The target is ribosomal subunit interface protein from Bacteroidota.

Target sequence: MNVQIHSVRFDADKKLIDFVHQKLDKLTHVGDGIVNVEVYLRLDKDQERKNKISEIKLDLRRGPLFARKQSKTFEEATDLAINALKRQITKYNQKKRGA

Starting antibody Fv, numbered sequentially along each chain: VH: QVQLQESGPGLVKPSETLSLTCTVSGFSDTDYDIHWVRQAPGKGLEWLGVIIYGGFPFYNTPFTSRLTISVDTSKNQFSLKLSSVTAADTAVYYCARSYINYLEHWGQGTLVTVSS VL: EIVLTQSPDFQSVTPKEKVTITCRASQSVDTDLHWYQQKPDQSPKLLIKHASTLHSGIPSRFSGSGSGTDFTLTINSLEAEDAATYYCQQSDVIPWTFGQGTKLEIK

Structure prediction before any mutation:
Amino acid sequence: MNVQIHSVRFDADKKLIDFVHQKLDKLTHVGDGIVNVEVYLRLDKDQERKNKISEIKLDLRRGPLFARKQSKTFEEATDLAINALKRQITKYNQKKRGA
Amino acid sequence: QVQLQESGPGLVKPSETLSLTCTVSGFSDTDYDIHWVRQAPGKGLEWLGVIIYGGFPFYNTPFTSRLTISVDTSKNQFSLKLSSVTAADTAVYYCARSYINYLEHWGQGTLVTVSS
Amino acid sequence: EIVLTQSPDFQSVTPKEKVTITCRASQSVDTDLHWYQQKPDQSPKLLIKHASTLHSGIPSRFSGSGSGTDFTLTINSLEAEDAATYYCQQSDVIPWTFGQGTKLEIK
């Protein structure tokens, strides 16, 4: 599983990057065939609170999945996005994507 | 001064492919998403899909077999193609820009009529 | 898919009065709920983002509230120019969805 983590127009500290890596490892336990993971960490300049964004793209052999969440911290936004992806992976594995 | 402009034929025959272009200008950054939304006459807004930064499209479920959204980054042009159209696909088609998760800039819309 | 149900579908209102429009989501969308105004023959226009944040340039008579599944758009002291159709939209889960719309007319 290849992982790329990008901080868009800010410098993410090491603790944040390590947190994201640790949380992404949990996806390997529920989803087989994840080839690439791209994470984009961004700030919403139009919001004073809940301005931290975590965007996660997953490349699976059967097609891409995506989640984008916003919260007070990047860690919480990342958790929310990973939980959304877990639901999508579970739904994807139980039913084949449309015809 | 952000501007989005939809263009394409206003009339499409049944069973053919509807093809539209959204031209985007006035942006200083490049990490935005382009969404397509349509509105049948007298009806509400229907989200069709998005192409996110990096060129990955995601489609609303009813359209996954007929809809293609793509980008030509060299021209800042985004394309929508909807195959096998019927009269039910008659609508005003909008492109809209999102930097994060709300649609802050909209084109003026273009009416596409599906008729013999 | 998250279904957004607006209430009412239609309301005829008197200028200067307070108007309340509701949007109910079929499951929690936290605060990833936005409001748009659409006047006849015009594109939609963003009013409220993230449930309660007024978008730049929107008059302060517009406000939004709510989280989870129940959301409200309020127009305090309605103006004639506010005659339009109003839509809620969620961005919590792809596919994004819109409510069916609420049409306001002025008496």

Every structure and binding outcome here comes from computation, not from experiment.

The first candidate carries heavy Y53H, and under this replacement the interface is predicted to become stronger. Heavy Tyr53, in CDR-H2, has no steady contact with the target, whereas histidine rests against target Glu55 and hydrogen-bonds to it. Heavy Phe56 also reaches target Pro64, and heavy Tyr99 bonds to the backbone of target Leu43. Giving Glu55 a polar partner plausibly helps. This candidate becomes the parent sequence.

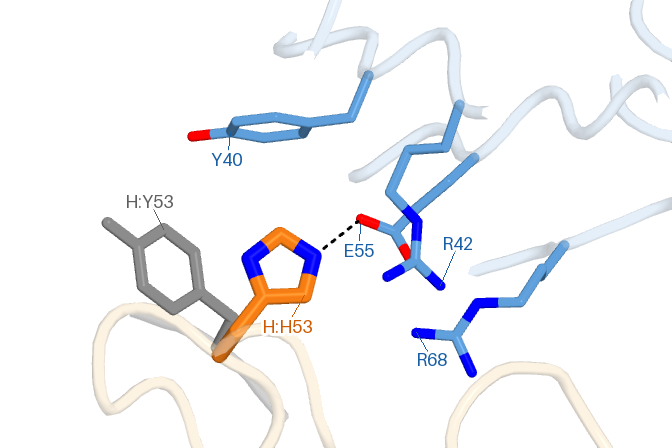
Heavy Y53H, with the old side chain in gray, the new one in orange, and target Tyr40, Arg42, Glu55 and Arg68 in blue. Throughout, dashed lines are the polar contacts of just the one model drawn; the description keeps to bonds found in a majority of the models.

Next comes light I94T in CDR-L3. Put simply, it is predicted to make the binder stick far more tightly. Isoleucine only leans on target Phe66. Threonine keeps that contact and hydrogen-bonds to the Phe66 backbone through both its own backbone and its hydroxyl, which suggests that this target strand rewards polar pairing. Light Ser28 and Asp30 also engage target Arg87 and Lys69, respectively, while CDR-H3 loses contacts with target Leu43 and Asp44. The replacement joins the parent sequence.

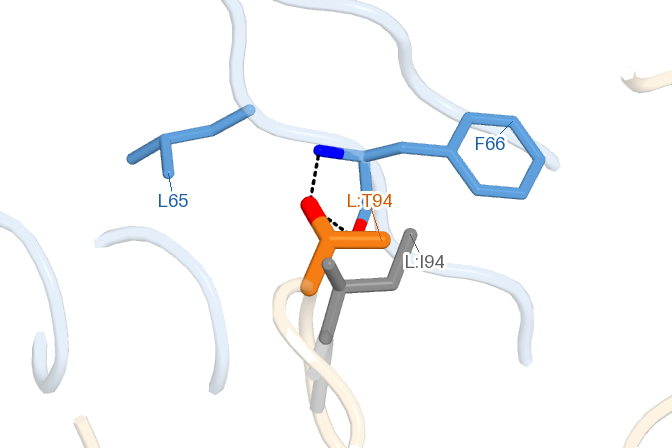
Light I94T beside target Leu65 and Phe66.

With heavy I100R in CDR-H3, modelled engagement with the target likely remains steady. Isoleucine touches target Ile53 and bonds through its backbone to target Arg68. Arginine swaps these for a salt bridge with target Asp44 and a hydrogen bond to target Gln70, while heavy Asn101 picks up Arg68. It looks like an even trade, and the parent sequence stays as it is.

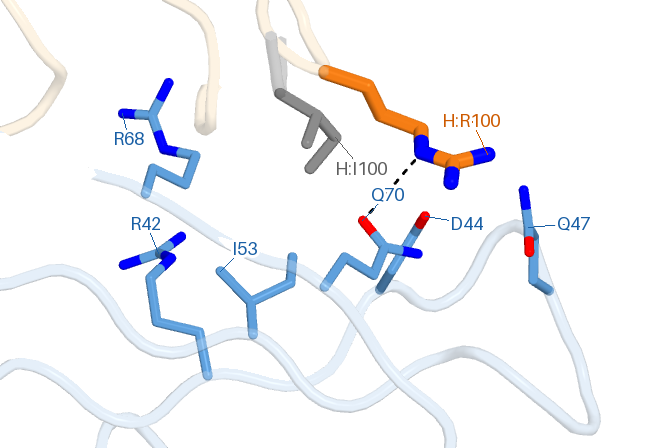
Heavy I100R among target Asp44, Ile53, Arg68 and Gln70.

Under heavy F58S in CDR-H2, the interface is expected to become much weaker. Phenylalanine spreads across target Lys57, Pro64, Leu65 and Phe66, but serine reaches only Phe66. A small polar side chain probably leaves this largely nonpolar patch poorly covered. Other contacts rearrange too, and light Asp30 loses its salt bridges with target Lys69 and Arg87. The parent sequence keeps phenylalanine.

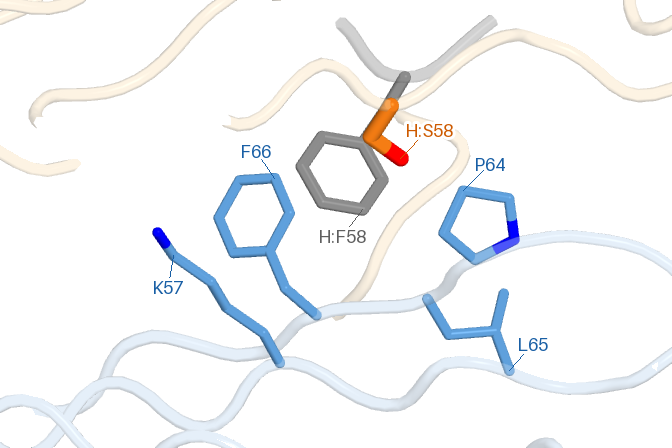
Heavy F58S with target Lys57, Pro64, Leu65 and Phe66.

Another candidate pairs heavy G55K in CDR-H2 with heavy I100R. In short, the pair is predicted to make the binder hold on more tightly. Arginine again engages target Asp44 and Gln70, while heavy His53 gains target Arg42 and heavy Phe56 gains target Tyr40. Since I100R alone makes little difference, the gain seems to need the lysine, by itself or together with the arginine. Yet neither glycine nor lysine at heavy 55 contacts the target steadily, so the effect may be indirect. Both replacements enter the parent sequence.

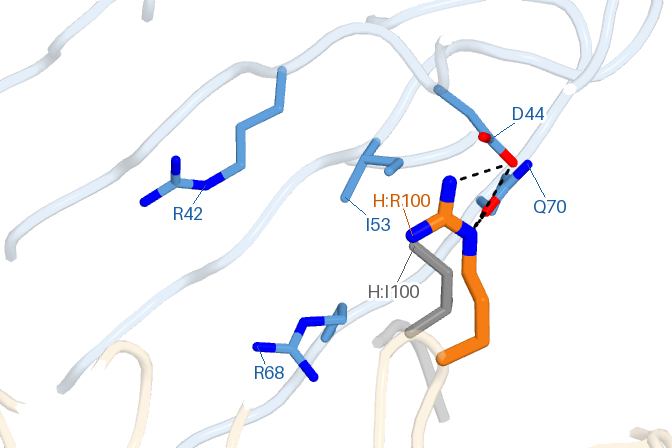
Heavy I100R near target Arg42, Asp44, Ile53, Arg68 and Gln70.

The heavy H53Y candidate restores the original tyrosine, and its predicted engagement likely holds level. In this background, tyrosine touches and hydrogen-bonds to target Arg42 and Glu55 just as histidine does, though a few contacts shift elsewhere. The earlier advantage of histidine therefore seems to depend on the surrounding sequence. Histidine stays.

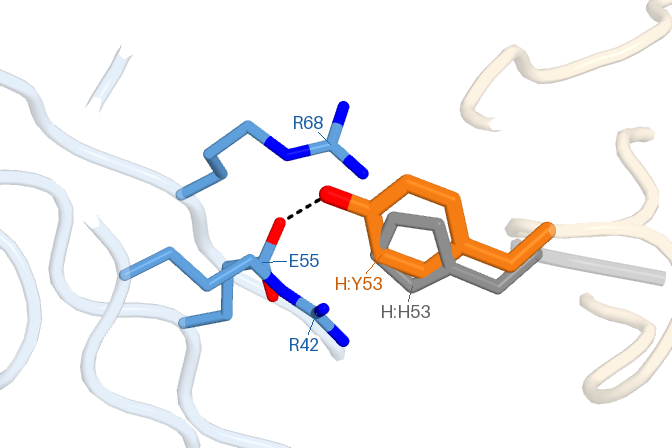
Heavy H53Y facing target Arg42, Glu55 and Arg68.

Under heavy G54L in CDR-H2 and light V93F in CDR-L3, the computed interface becomes far weaker. Heavy 54 has no steady target contact before or after, and light 93 sits against target Gln88 either way. Only the backbone hydrogen bond from light Ser28 to target Arg87 disappears, so the contacts explain little of the drop. Added bulk could disturb either loop, but the effects cannot be separated. Neither replacement is kept.

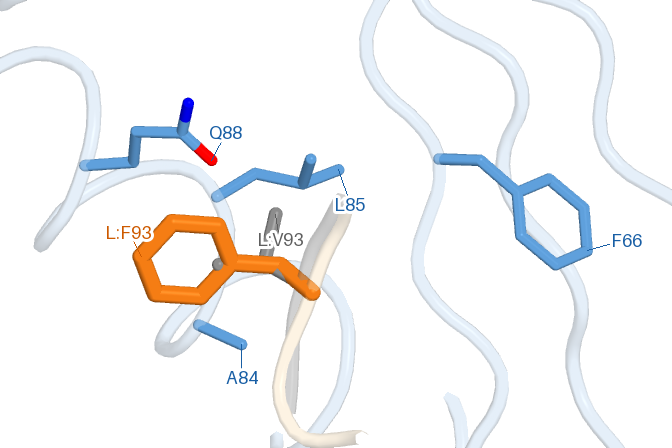
Light V93F beside target Phe66, Ala84, Leu85 and Gln88.

Put simply, heavy D31Y in CDR-H1 is predicted to leave the binder sticking about as before. Aspartate forms salt bridges with target Arg9 and Arg42, whereas tyrosine lies against target Val8 and Arg42. The ring's packing may make up for the lost charge pairing. The parent sequence is unchanged.

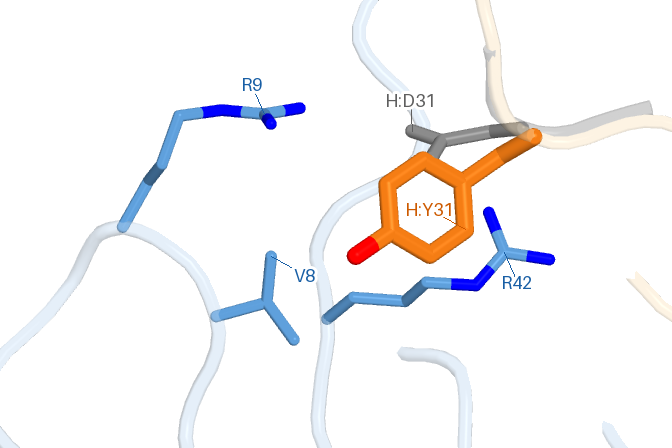
Heavy D31Y with target Val8, Arg9 and Arg42.

At the same position, the heavy D31Q candidate's modelled engagement likely stays steady. Neutral glutamine replaces the salt bridges with a hydrogen bond to target Arg42, again suggesting that a negative charge is optional here. Aspartate remains in the parent sequence.

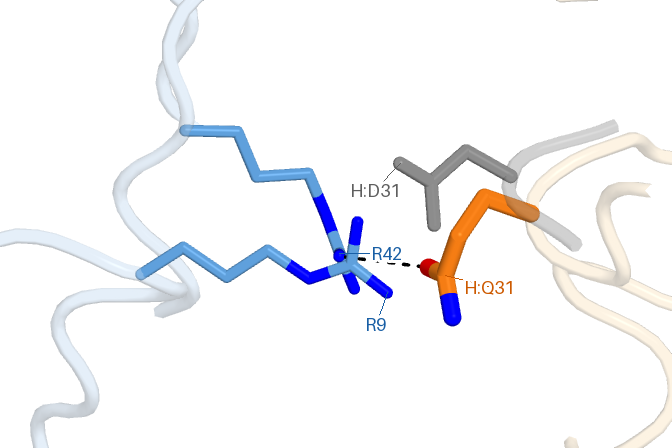
Heavy D31Q with target Arg9 and Arg42.

With light V93I and T94I together, the interface is predicted to weaken sharply. Isoleucine at light 93 touches target Gln88 as valine does. At light 94, it still meets target Phe66 but gives up the hydrogen bonds to that backbone, and light Asp30 loses its salt bridge with target Arg87. The earlier result for I94T makes the loss of threonine the likelier cause, although V93I may contribute. The pair is set aside.

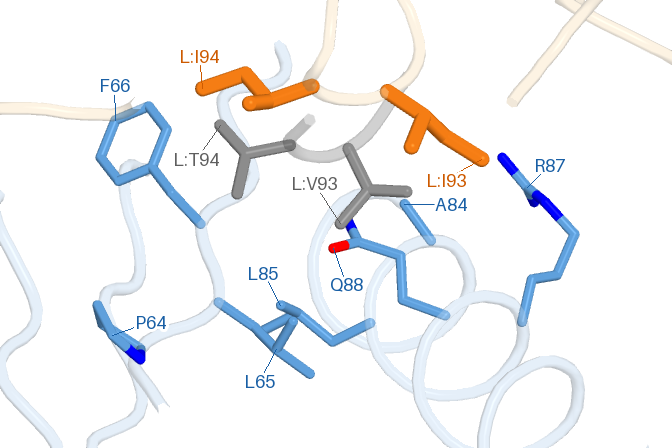
Light V93I and T94I near target Leu65, Phe66, Arg87 and Gln88.

Heavy H53Y now returns alongside light T94P, and the binder is expected to stick much less tightly. Tyrosine preserves the contacts with target Arg42 and Glu55 and is about neutral alone in this parent sequence, which points to the proline. Proline still touches target Phe66, but it has neither a backbone NH nor a hydroxyl, and the hydrogen bonds vanish. Heavy Phe58 also loses target Lys57. Neither replacement goes forward.

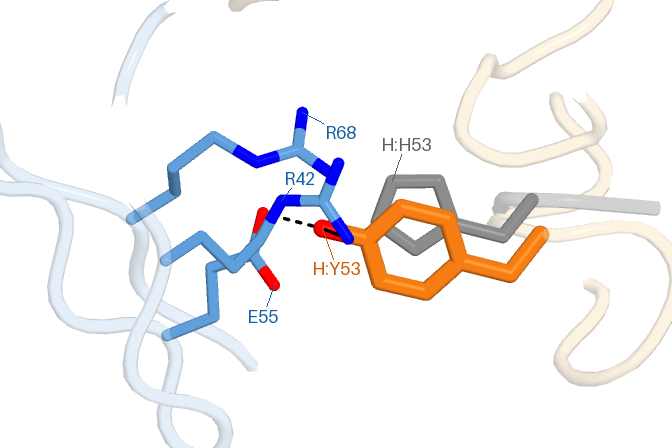
Heavy H53Y beside target Arg42, Glu55 and Arg68.

For heavy Y99R in CDR-H3, computed engagement likely remains much the same. Tyrosine only grazes target Asp44, Lys45, Asp46 and Arg68. Arginine hydrogen-bonds to Arg68 through its own backbone, so neither side chain appears to contribute much. The parent sequence retains tyrosine.

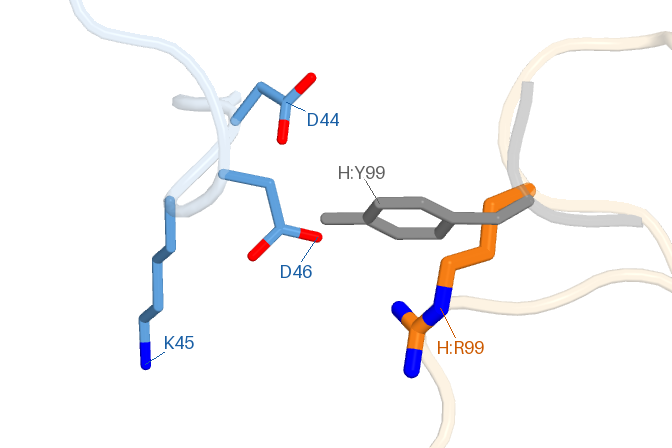
Heavy Y99R next to target Asp44, Lys45 and Asp46.

Under heavy N101D in CDR-H3 and light D92E in CDR-L3, the predicted interface becomes weaker. Heavy Asn101 rests on target Arg68 and hydrogen-bonds to its side chain and backbone, while aspartate makes no steady contact. Light Glu92 keeps the salt bridges with target Lys69 and Arg87 and adds a contact with target Ala84, though light Ser28 loses its bond to Arg87. Losing asparagine's hydrogen-bond donor may matter more than gaining a charge opposite to that of Arg68, but neither replacement is tested alone. Both are dropped.

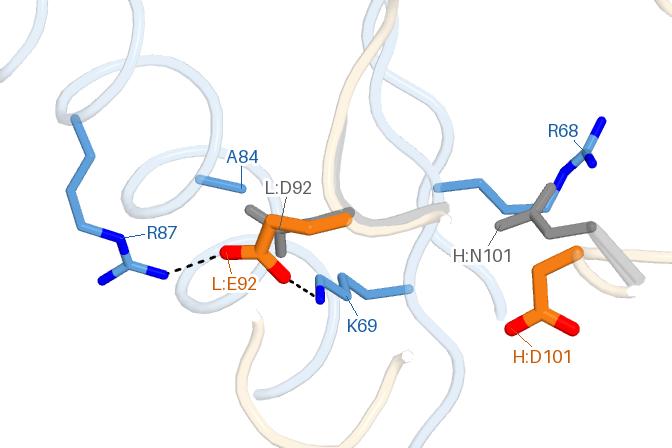
Heavy N101D and light D92E with target Arg68, Lys69, Ala84 and Arg87.

In plain terms, heavy F56M in CDR-H2 plus heavy R100Y is predicted to leave the binder's grip about the same. Methionine keeps phenylalanine's contact with target Tyr40 but loses target Lys57. Tyrosine gives up the salt bridge with target Asp44 and lies along target Ile53, Arg68, Lys69 and Gln70, bonding to the backbones of Arg68 and Gln70. The replacements may each be neutral or may cancel out. The parent sequence stands.

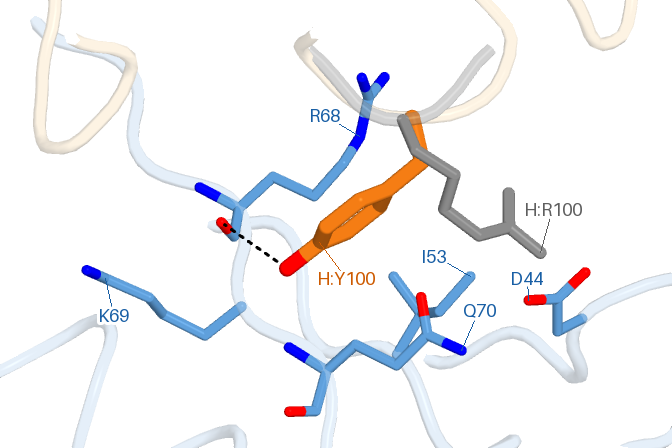
Heavy R100Y among target Asp44, Ile53, Arg68, Lys69 and Gln70.

In the candidate with heavy F58W and R100A, modelled engagement likely fades a great deal. Tryptophan covers target Pro64, Leu65 and Phe66 but misses Lys57. Alanine touches target Asp44 and bonds through its backbone to target Arg68, but arginine's salt bridge and its hydrogen bond to target Gln70 are gone. The binder also shifts on the target, and heavy His53 loses its bond to target Arg42. The larger ring, the shortened side chain or both could be responsible, and neither is kept.

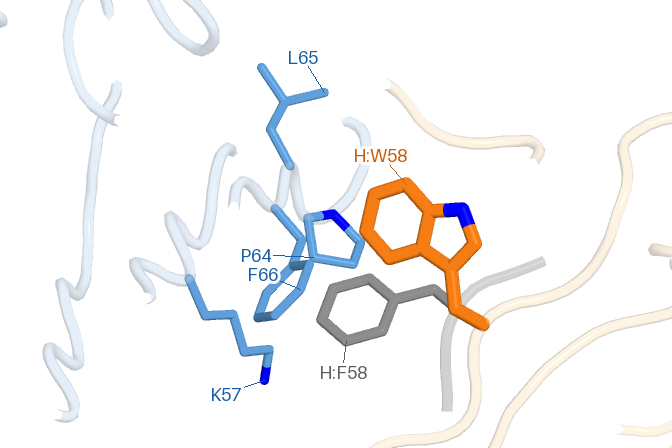
Heavy F58W with target Lys57, Pro64, Leu65 and Phe66.

The best design overall carries heavy Y53H, G55K and I100R with light I94T. It is predicted to bind far better than the start, and its interface is modelled with confidence.

Final design: VH: QVQLQESGPGLVKPSETLSLTCTVSGFSDTDYDIHWVRQAPGKGLEWLGVIIHGKFPFYNTPFTSRLTISVDTSKNQFSLKLSSVTAADTAVYYCARSYRNYLEHWGQGTLVTVSS VL: EIVLTQSPDFQSVTPKEKVTITCRASQSVDTDLHWYQQKPDQSPKLLIKHASTLHSGIPSRFSGSGSGTDFTLTINSLEAEDAATYYCQQSDVTPWTFGQGTKLEIK

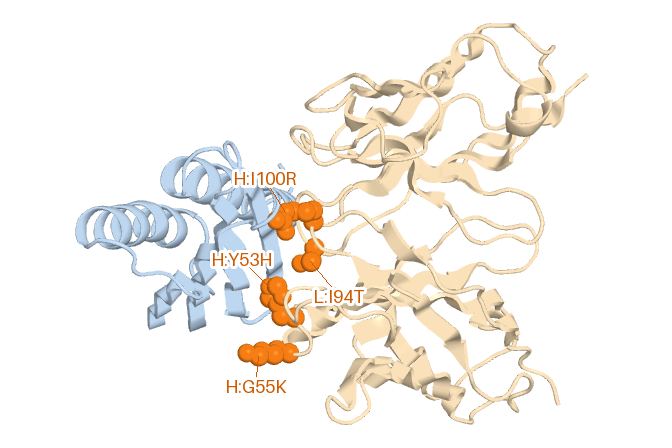
The whole final complex, with the target in pale blue, the binder in pale orange and the side chains that differ from the start as orange spheres.

The predictions favor a binder that both covers and hydrogen-bonds to the target strand around Phe66. That means phenylalanine at heavy 58 for the nonpolar surface and threonine at light 94 for the backbone. They also favor a hydrogen-bonding ring at heavy 53 facing target Arg42 and Glu55, lysine at heavy 55 in the company of arginine at heavy 100, and probably asparagine at heavy 101 for target Arg68. Light-chain aspartates pair with target Lys69 and Arg87 in the model, although their importance is not isolated.

Heavy 31 and 99 tolerate the alternatives tried, as do heavy 56 and 100 when given methionine and tyrosine together. The predictions argue against serine at heavy 58 and against isoleucine or proline at light 94. Extra bulk at heavy 54, heavy 58 or light 93 and alanine at heavy 100 also call for caution, though that evidence comes only from paired replacements.